# Replacements at the interface between a nanobody and an RlpA-like protein from Zooshikella

## Sequences

The target was an RlpA-like protein with a double-psi beta-barrel domain, from Zooshikella; the chain used may be one domain of the full protein. The binder was a nanobody, a single antibody domain that reaches its target mainly through three loops, CDR1, CDR2 and CDR3. Residues were numbered sequentially along each chain.

Target: MSGIRQYLSYASLLLLMITINQSYASAWYQQTYKGQASYYHANGTGNCSFSPSPQNLNVVALNNRDYQRSNSCGAFIEVEGPKGKAIVRVVDRCPGCKPGGLDLSKQAFQQVADLRQGRVPVRWRFIPGNVTGNIQVKFTKGTGGRFLALTVLNHKYPVRSVALRNGQGQWFELQRKPYNIFVRRARFGQGPFTLRLTDIRNEVRLTPIHIKRGQHVTTEVQF

Starting binder: QVQLVESVGGLVQPGDSLRLSCAASGPFSSIYAMAWFRQVPGKEREFVSHIDRYGDTEYADSVEGRFTISRDSAKRTVYLQMNTLAPEDTAAYYCAASLRPGGYMEIPENFDSWGQGTLVTVSS

No laboratory measurement was made: the structures were computed, and each effect on binding was called from a prediction model's own scoring of the interface.

Replacements were tried in turn, each variant being built on the best design so far, here called the incumbent. A variant predicted to bind better became the new incumbent; otherwise its replacements were dropped.

## The starting interface

In the starting model, the binder's CDR2 and CDR3 covered a surface of mixed character on the target. Part of it was nonpolar, with target residues F147 and V183 on strands and Y179 in a loop nearby. Around this lay basic target residues: R93, K141 and K177.

In CDR2, binder residue Y54 lay against target residues N47, R93 and P95 and hydrogen-bonded to D92. Binder residues D56 and E58 formed salt bridges with target residues R93 and K177, respectively. In CDR3, binder Y104 rested on target F147, K177, Y179 and V183, while I107 also met F147. Binder M105 packed against target Y179 and hydrogen-bonded to it through its backbone, and E106 formed a second salt bridge with K177. Binder P101 touched target T45. Binder R100 sat close to target K141, placing two positive charges near each other.

## D56N, G102T and Y104Q

This variant combined one replacement in CDR2 with two in CDR3. Binder D56 had formed a salt bridge with target R93. G102 had made only slight contact with target S49, T140 and I181, and Y104 had covered F147, K177, Y179 and V183.

Following D56N, G102T and Y104Q together, binding to the target was predicted to be greatly reduced, and the starting design remained the incumbent. The model gave no reliable placement for the variant, so no new contacts could be read from it. One likely contribution was the loss of charge at position 56, since neutral asparagine cannot form a salt bridge with R93. The three effects could not be separated.

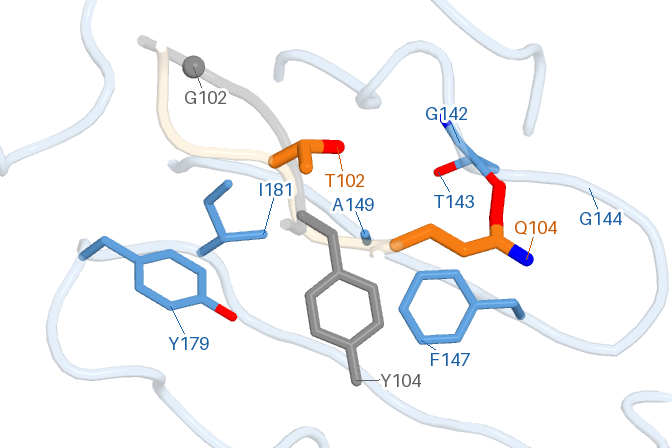
Close-up of Y104Q and G102T near target residues F147, A149, Y179 and I181, with the old side chains in gray, the new ones in orange and the target's residues in blue. Throughout, dashed lines are the polar contacts of just the one model drawn; some don't hold up in repeat predictions, and the text doesn't count them.

## R100E

This single replacement in CDR3 reversed a charge. Binder R100 had sat near target K141, like charge beside like.

When introduced into this binder, R100E was predicted to improve binding to the target, and it was carried forward. E100 itself made only marginal contact with K141. Nearby, however, binder D112 now formed a salt bridge with K141, N110 hydrogen-bonded to the same lysine through its backbone, and the backbone of G102 did so to T140. The likely reason was electrostatic: removing a positive charge from the vicinity of K141 relieved a repulsion.

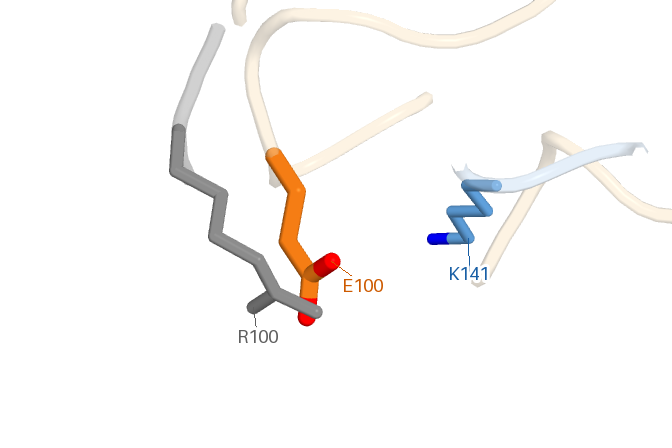
Close-up of R100E beside target residue K141.

## D52T and N110D

One replacement fell in CDR2 and the other in CDR3. Binder D52 had only grazed target N47, whereas N110 had hydrogen-bonded to target K141 through its backbone.

D52T and N110D, when placed together in the incumbent, were predicted to shift binding to the target favorably, and both were carried forward. T52 made no steady contact with the target. The side chain of D110 hydrogen-bonded to T140 and to the backbone of K141 and G142. Elsewhere, binder H50 came to rest on Y179, P101 on G46 and Y104 on A149, while the G102 bond to T140 was lost. The new bonds of D110, an acidic residue beside a basic lysine, offered a plausible reason, but the pair was not tested apart.

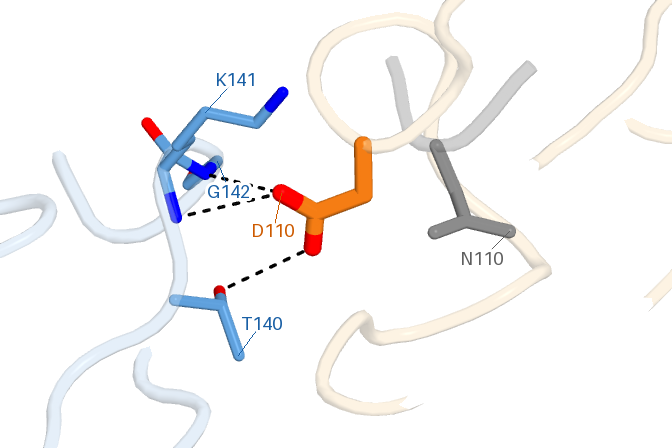
Close-up of N110D with target residues T140, K141 and G142.

## M34V, M105L and I107V

All three replacements exchanged one nonpolar side chain for another. Binder M34, in CDR1, had made no steady contact with the target. In CDR3, M105 had packed against target Y179 and hydrogen-bonded to it through its backbone, and I107 had touched G142 and F147.

M34V, M105L and I107V together probably improved binding, according to the prediction, and all three were carried forward. L105 kept both of its predecessor's interactions with Y179. V107 stayed against F147 but no longer met G142, and Y104 now rested on F147 as well. These modest changes did not clearly explain the gain, nor could it be assigned to any one of the three.

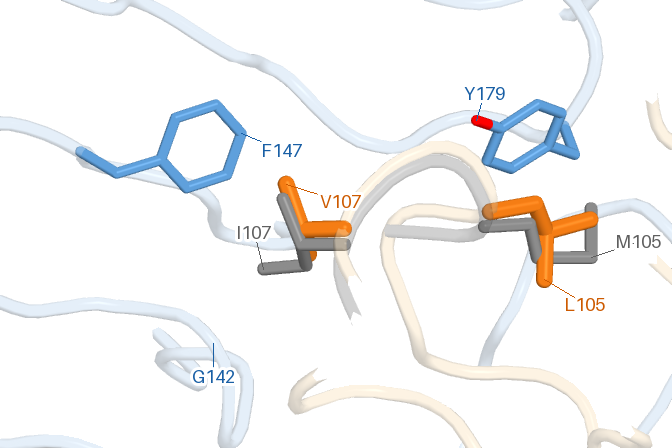
Close-up of I107V and M105L with target residues G142, F147 and Y179.

## Y104D, L105V and D110T

This variant changed three CDR3 positions. In the incumbent, binder Y104 covered target F147, A149 and V183. L105 packed against Y179 and bonded to it through its backbone, and the side chain of D110 hydrogen-bonded to T140 and to the backbone of K141 and G142.

Following Y104D, L105V and D110T, binding to the target was predicted to be greatly reduced, and the incumbent was retained. No reliable placement was obtained, so the fate of the individual contacts was unknown. A charged aspartate was probably a poor substitute for tyrosine against the nonpolar side chains of F147, A149 and V183, although the other two replacements may also have contributed.

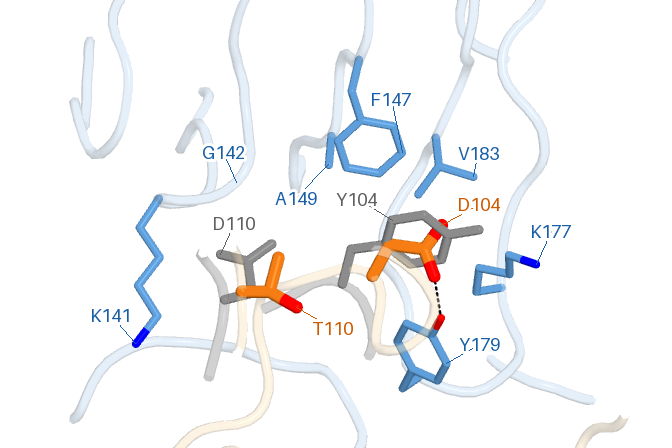
Close-up of Y104D and D110T near target residues K141, G142, F147, A149 and V183.

## G103I and Y104F

Two neighboring CDR3 residues were replaced. Binder G103 had lightly touched target T140, Y179 and I181, and Y104 had lain on F147, A149 and V183.

When introduced together into this binder, G103I and Y104F were predicted to impair binding to the target, and neither was kept. I103 made the same slight contacts as the glycine, and F104 covered the same three residues as the tyrosine. The differences lay elsewhere: Y32 lost its hydrogen bond to N47 and D110 its bond to T140, while the backbone of G102 gained one to S49. This net loss of polar contacts may have accounted for the result, but the variant did not show which replacement was responsible.

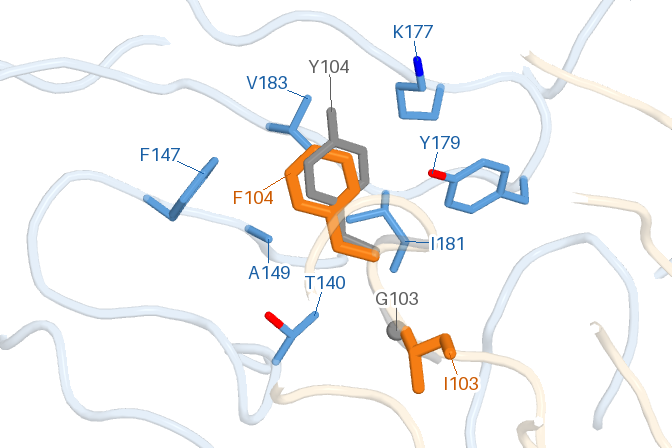
Close-up of Y104F and G103I near target residues T140, F147, A149, Y179, I181 and V183.

## F28I

This replacement lay in CDR1, where binder F28 had no steady contact with the target.

F28I, when placed in the incumbent, was predicted to leave binding to the target about where it was, and it was not carried forward. I28 made no steady contact either. The result was consistent with a position outside the interface, where exchanging one nonpolar side chain for another had little to act on.

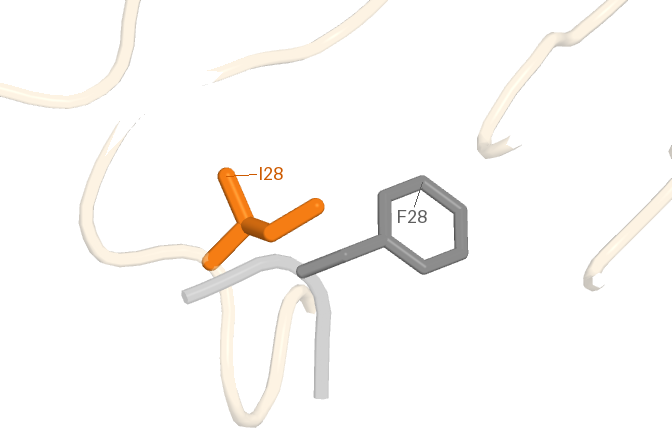
Close-up of F28I, with no target residue close enough to be drawn.

## Y32K, D56S and Y104N

One residue was replaced in each of the three loops. Binder Y32 had hydrogen-bonded to target N47, D56 had formed the salt bridge with R93, and Y104 had covered F147, A149 and V183.

Y32K, D56S and Y104N together probably impaired binding, and by a large margin in the prediction; the incumbent stood. The model offered no dependable pose. Asparagine is smaller and more polar than tyrosine and lacks its ring, so it was probably ill suited to the nonpolar surface around F147. The separate contributions remained unknown.

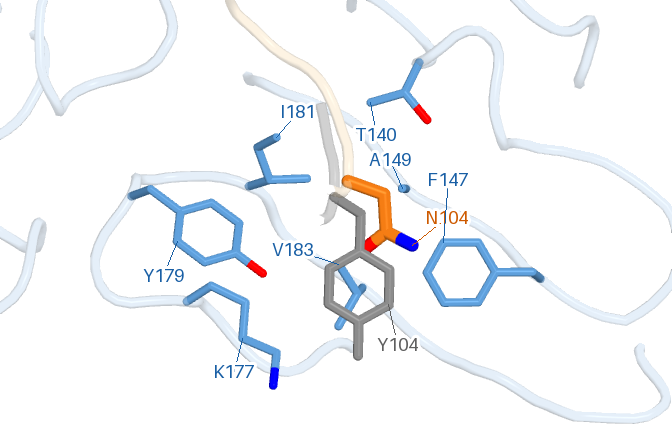
Close-up of Y104N near target residues F147, A149, K177, Y179 and V183.

## L105G

This single replacement removed a CDR3 side chain. Binder L105 had packed against target Y179 and hydrogen-bonded to it through its backbone.

Following L105G, binding to the target was predicted to be reduced, and leucine was retained. G105 kept no steady contact with the target. CDR2 was also rearranged: Y54 gained contact with G46 and a backbone hydrogen bond to R93, and D56 bonded to N47, but Y54 lost its side-chain bonds to D92 and to the backbone of N47. The bond from Y32 to N47 disappeared too. Glycine has no side chain to set against Y179, which was the likely origin of the loss.

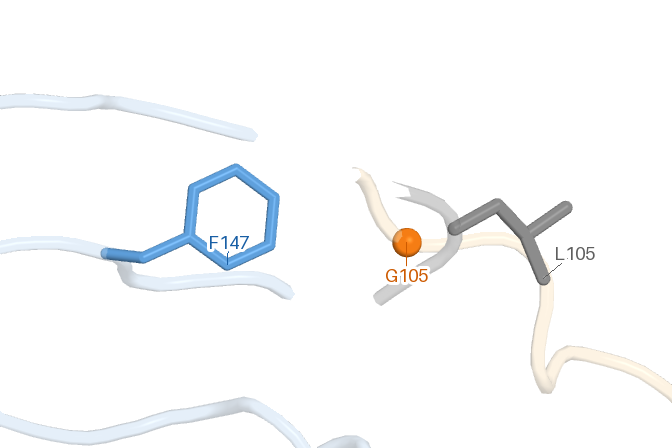
Close-up of L105G near target residue F147, with the old binder laid onto the new pose.

## G102I, G103E and V107A

Three more CDR3 positions were changed together. Binder G102 had lightly touched target S49, T140 and I181, G103 had done the same with T140, Y179 and I181, and V107 had packed against F147.

When introduced into this binder, G102I, G103E and V107A were predicted to impair binding to the target severely, and all three were dropped. No trustworthy pose was available for comparison. The two glycines lay close to the target, so larger side chains there may have been hard to accommodate. The smaller alanine at 107 could not be excluded as a contributor.

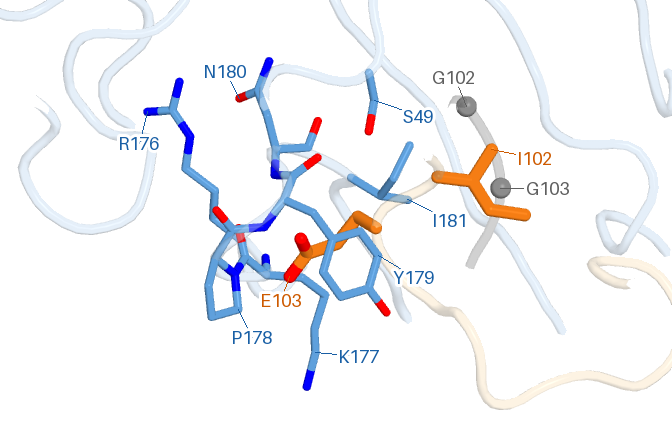
Close-up of G103E and G102I near target residues S49, K177, Y179 and I181, with the variant laid onto the earlier design's pose.

## S98V

This replacement lay at the start of CDR3, where binder S98 made no steady contact with the target.

S98V, when placed in the incumbent, was predicted to leave binding to the target essentially unchanged, and serine was kept. V98 also stayed clear of the target. The hydrogen bond from D110 to T140 was no longer seen, which suggested that this bond alone carried little weight.

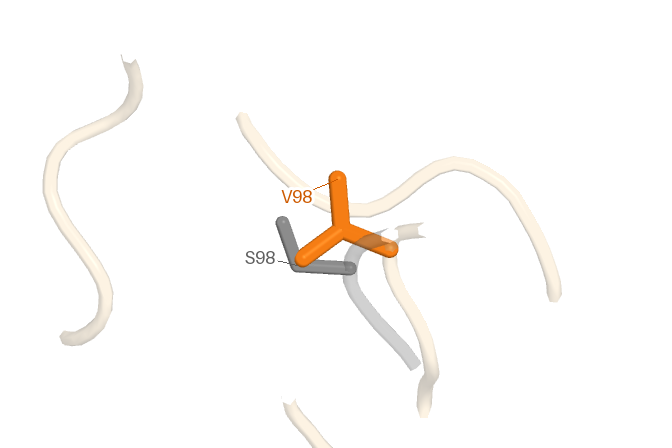
Close-up of S98V, with no target residue close enough to be drawn.

## Y32L, Y104I and D112W

This variant made one replacement in CDR1 and two in CDR3. Binder Y32 had hydrogen-bonded to target N47, Y104 had covered F147, A149 and V183, and D112 had formed a salt bridge with K141.

Y32L, Y104I and D112W together probably impaired binding, with a large predicted loss, and the incumbent was unchanged. The variant had no reliable pose. Neither leucine nor tryptophan could replace the polar contacts of the original side chains, since leucine cannot hydrogen-bond to N47 through its side chain and tryptophan carries no charge to pair with K141. How much Y104I added was not resolved.

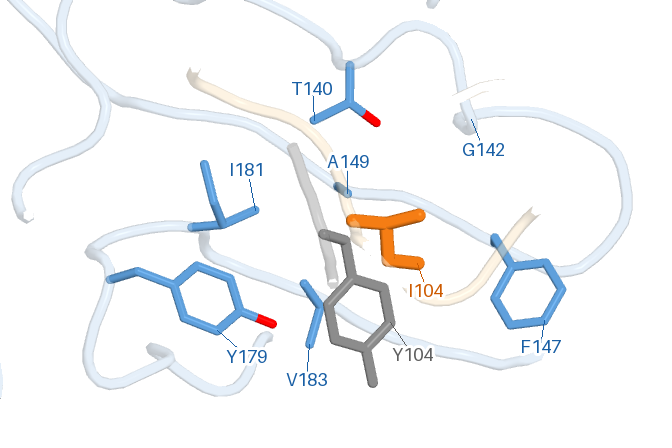
Close-up of Y104I near target residues F147, A149, Y179, I181 and V183.

## Y104K

Here position 104 in CDR3 was changed alone. Binder Y104 had rested on target F147, A149 and V183.

Following Y104K, binding to the target was predicted to be greatly reduced, and tyrosine was retained. Again no confident placement emerged. Because nothing else had been altered, the loss could be assigned to this position. Lysine carries a positive charge and has no aromatic ring, making it a likely mismatch for the nonpolar patch.

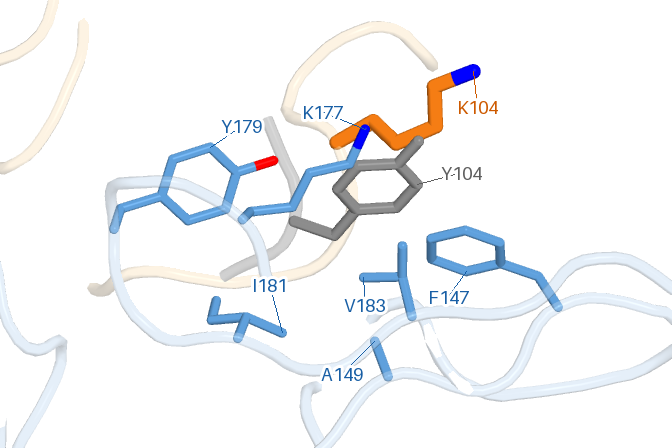
Close-up of Y104K near target residues F147, A149, K177, Y179 and V183.

## H50F and Y54N

Both replacements lay in CDR2. Binder H50 had packed against target Y179. Y54 had lain across N47, R93 and P95, with side-chain hydrogen bonds to D92 and to the backbone of N47.

When introduced together into this binder, H50F and Y54N were predicted to impair binding to the target, and neither was carried forward. F50 still packed against Y179, but N54 kept only the bond to D92. The salt bridge between E58 and K177 and the contact of P101 with G46 were also lost. Y32 exchanged its bond to N47 for one to the backbone of G46, D56 came to rest on N47, and the backbones of G102 and S49 became hydrogen-bonded. The smaller asparagine probably could not cover the surface that tyrosine had, although H50F was not tested separately.

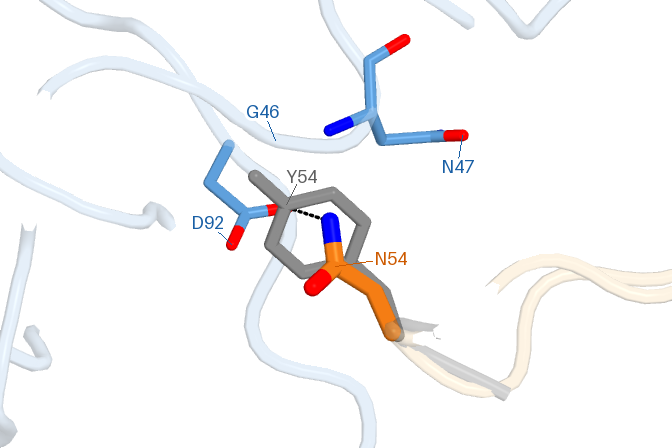
Close-up of Y54N near target residues G46, N47 and D92, with the old binder laid onto the new pose.

## The final design

The best design carried six replacements: R100E, D52T, N110D, M34V, M105L and I107V. It was predicted to bind far better than the starting binder, with a confidently modelled interface.

Final binder: QVQLVESVGGLVQPGDSLRLSCAASGPFSSIYAVAWFRQVPGKEREFVSHITRYGDTEYADSVEGRFTISRDSAKRTVYLQMNTLAPEDTAAYYCAASLEPGGYLEVPEDFDSWGQGTLVTVSS

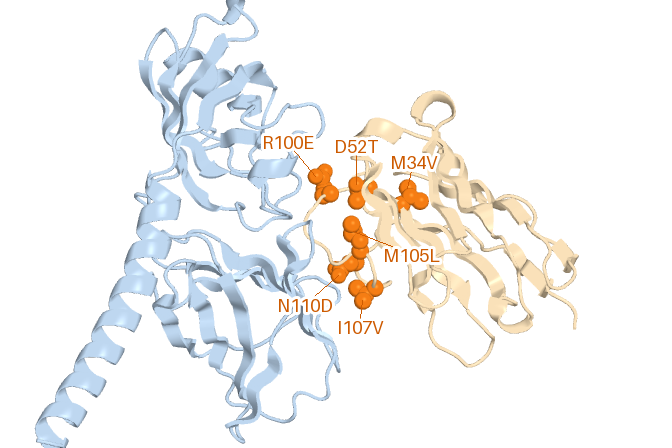
The whole final complex, with the target in pale blue, the binder in pale orange and the side chains that differ from the start as orange spheres.

## What this target wants from a binder

The predictions favored an aromatic side chain at binder position 104, set against target F147, A149 and V183. Lysine there was predicted to be strongly damaging on its own. Glutamine, aspartate, asparagine and isoleucine appeared only in combinations that fared badly, and phenylalanine kept the contacts in a pair that was still predicted to be worse. Tyrosine therefore remained the best-supported choice, though its hydroxyl group was never tested alone.

At position 105, a nonpolar side chain against target Y179 was favored: leucine was retained, and its removal was predicted to cost binding. Valine at 107 kept contact with F147. At position 54, tyrosine spanned N47, R93 and P95 while bonding to D92; asparagine reached less, although it was tested only alongside H50F.

Around this center, the target's basic residues favored acidic partners. In the final model, binder D56 faced R93, E58 and E106 faced K177, and D110 and D112 lay at K141. The clearest evidence was R100E, which improved the prediction by itself; positive charge near K141 is best avoided. The value of the individual salt bridges was less certain, because D56 and D112 were changed only in combinations and E106 was never changed.

Glycines 102 and 103 are best left small, a cautious inference because neither was replaced alone. Positions 28 and 98, away from the target, offered little to gain from the replacements tried.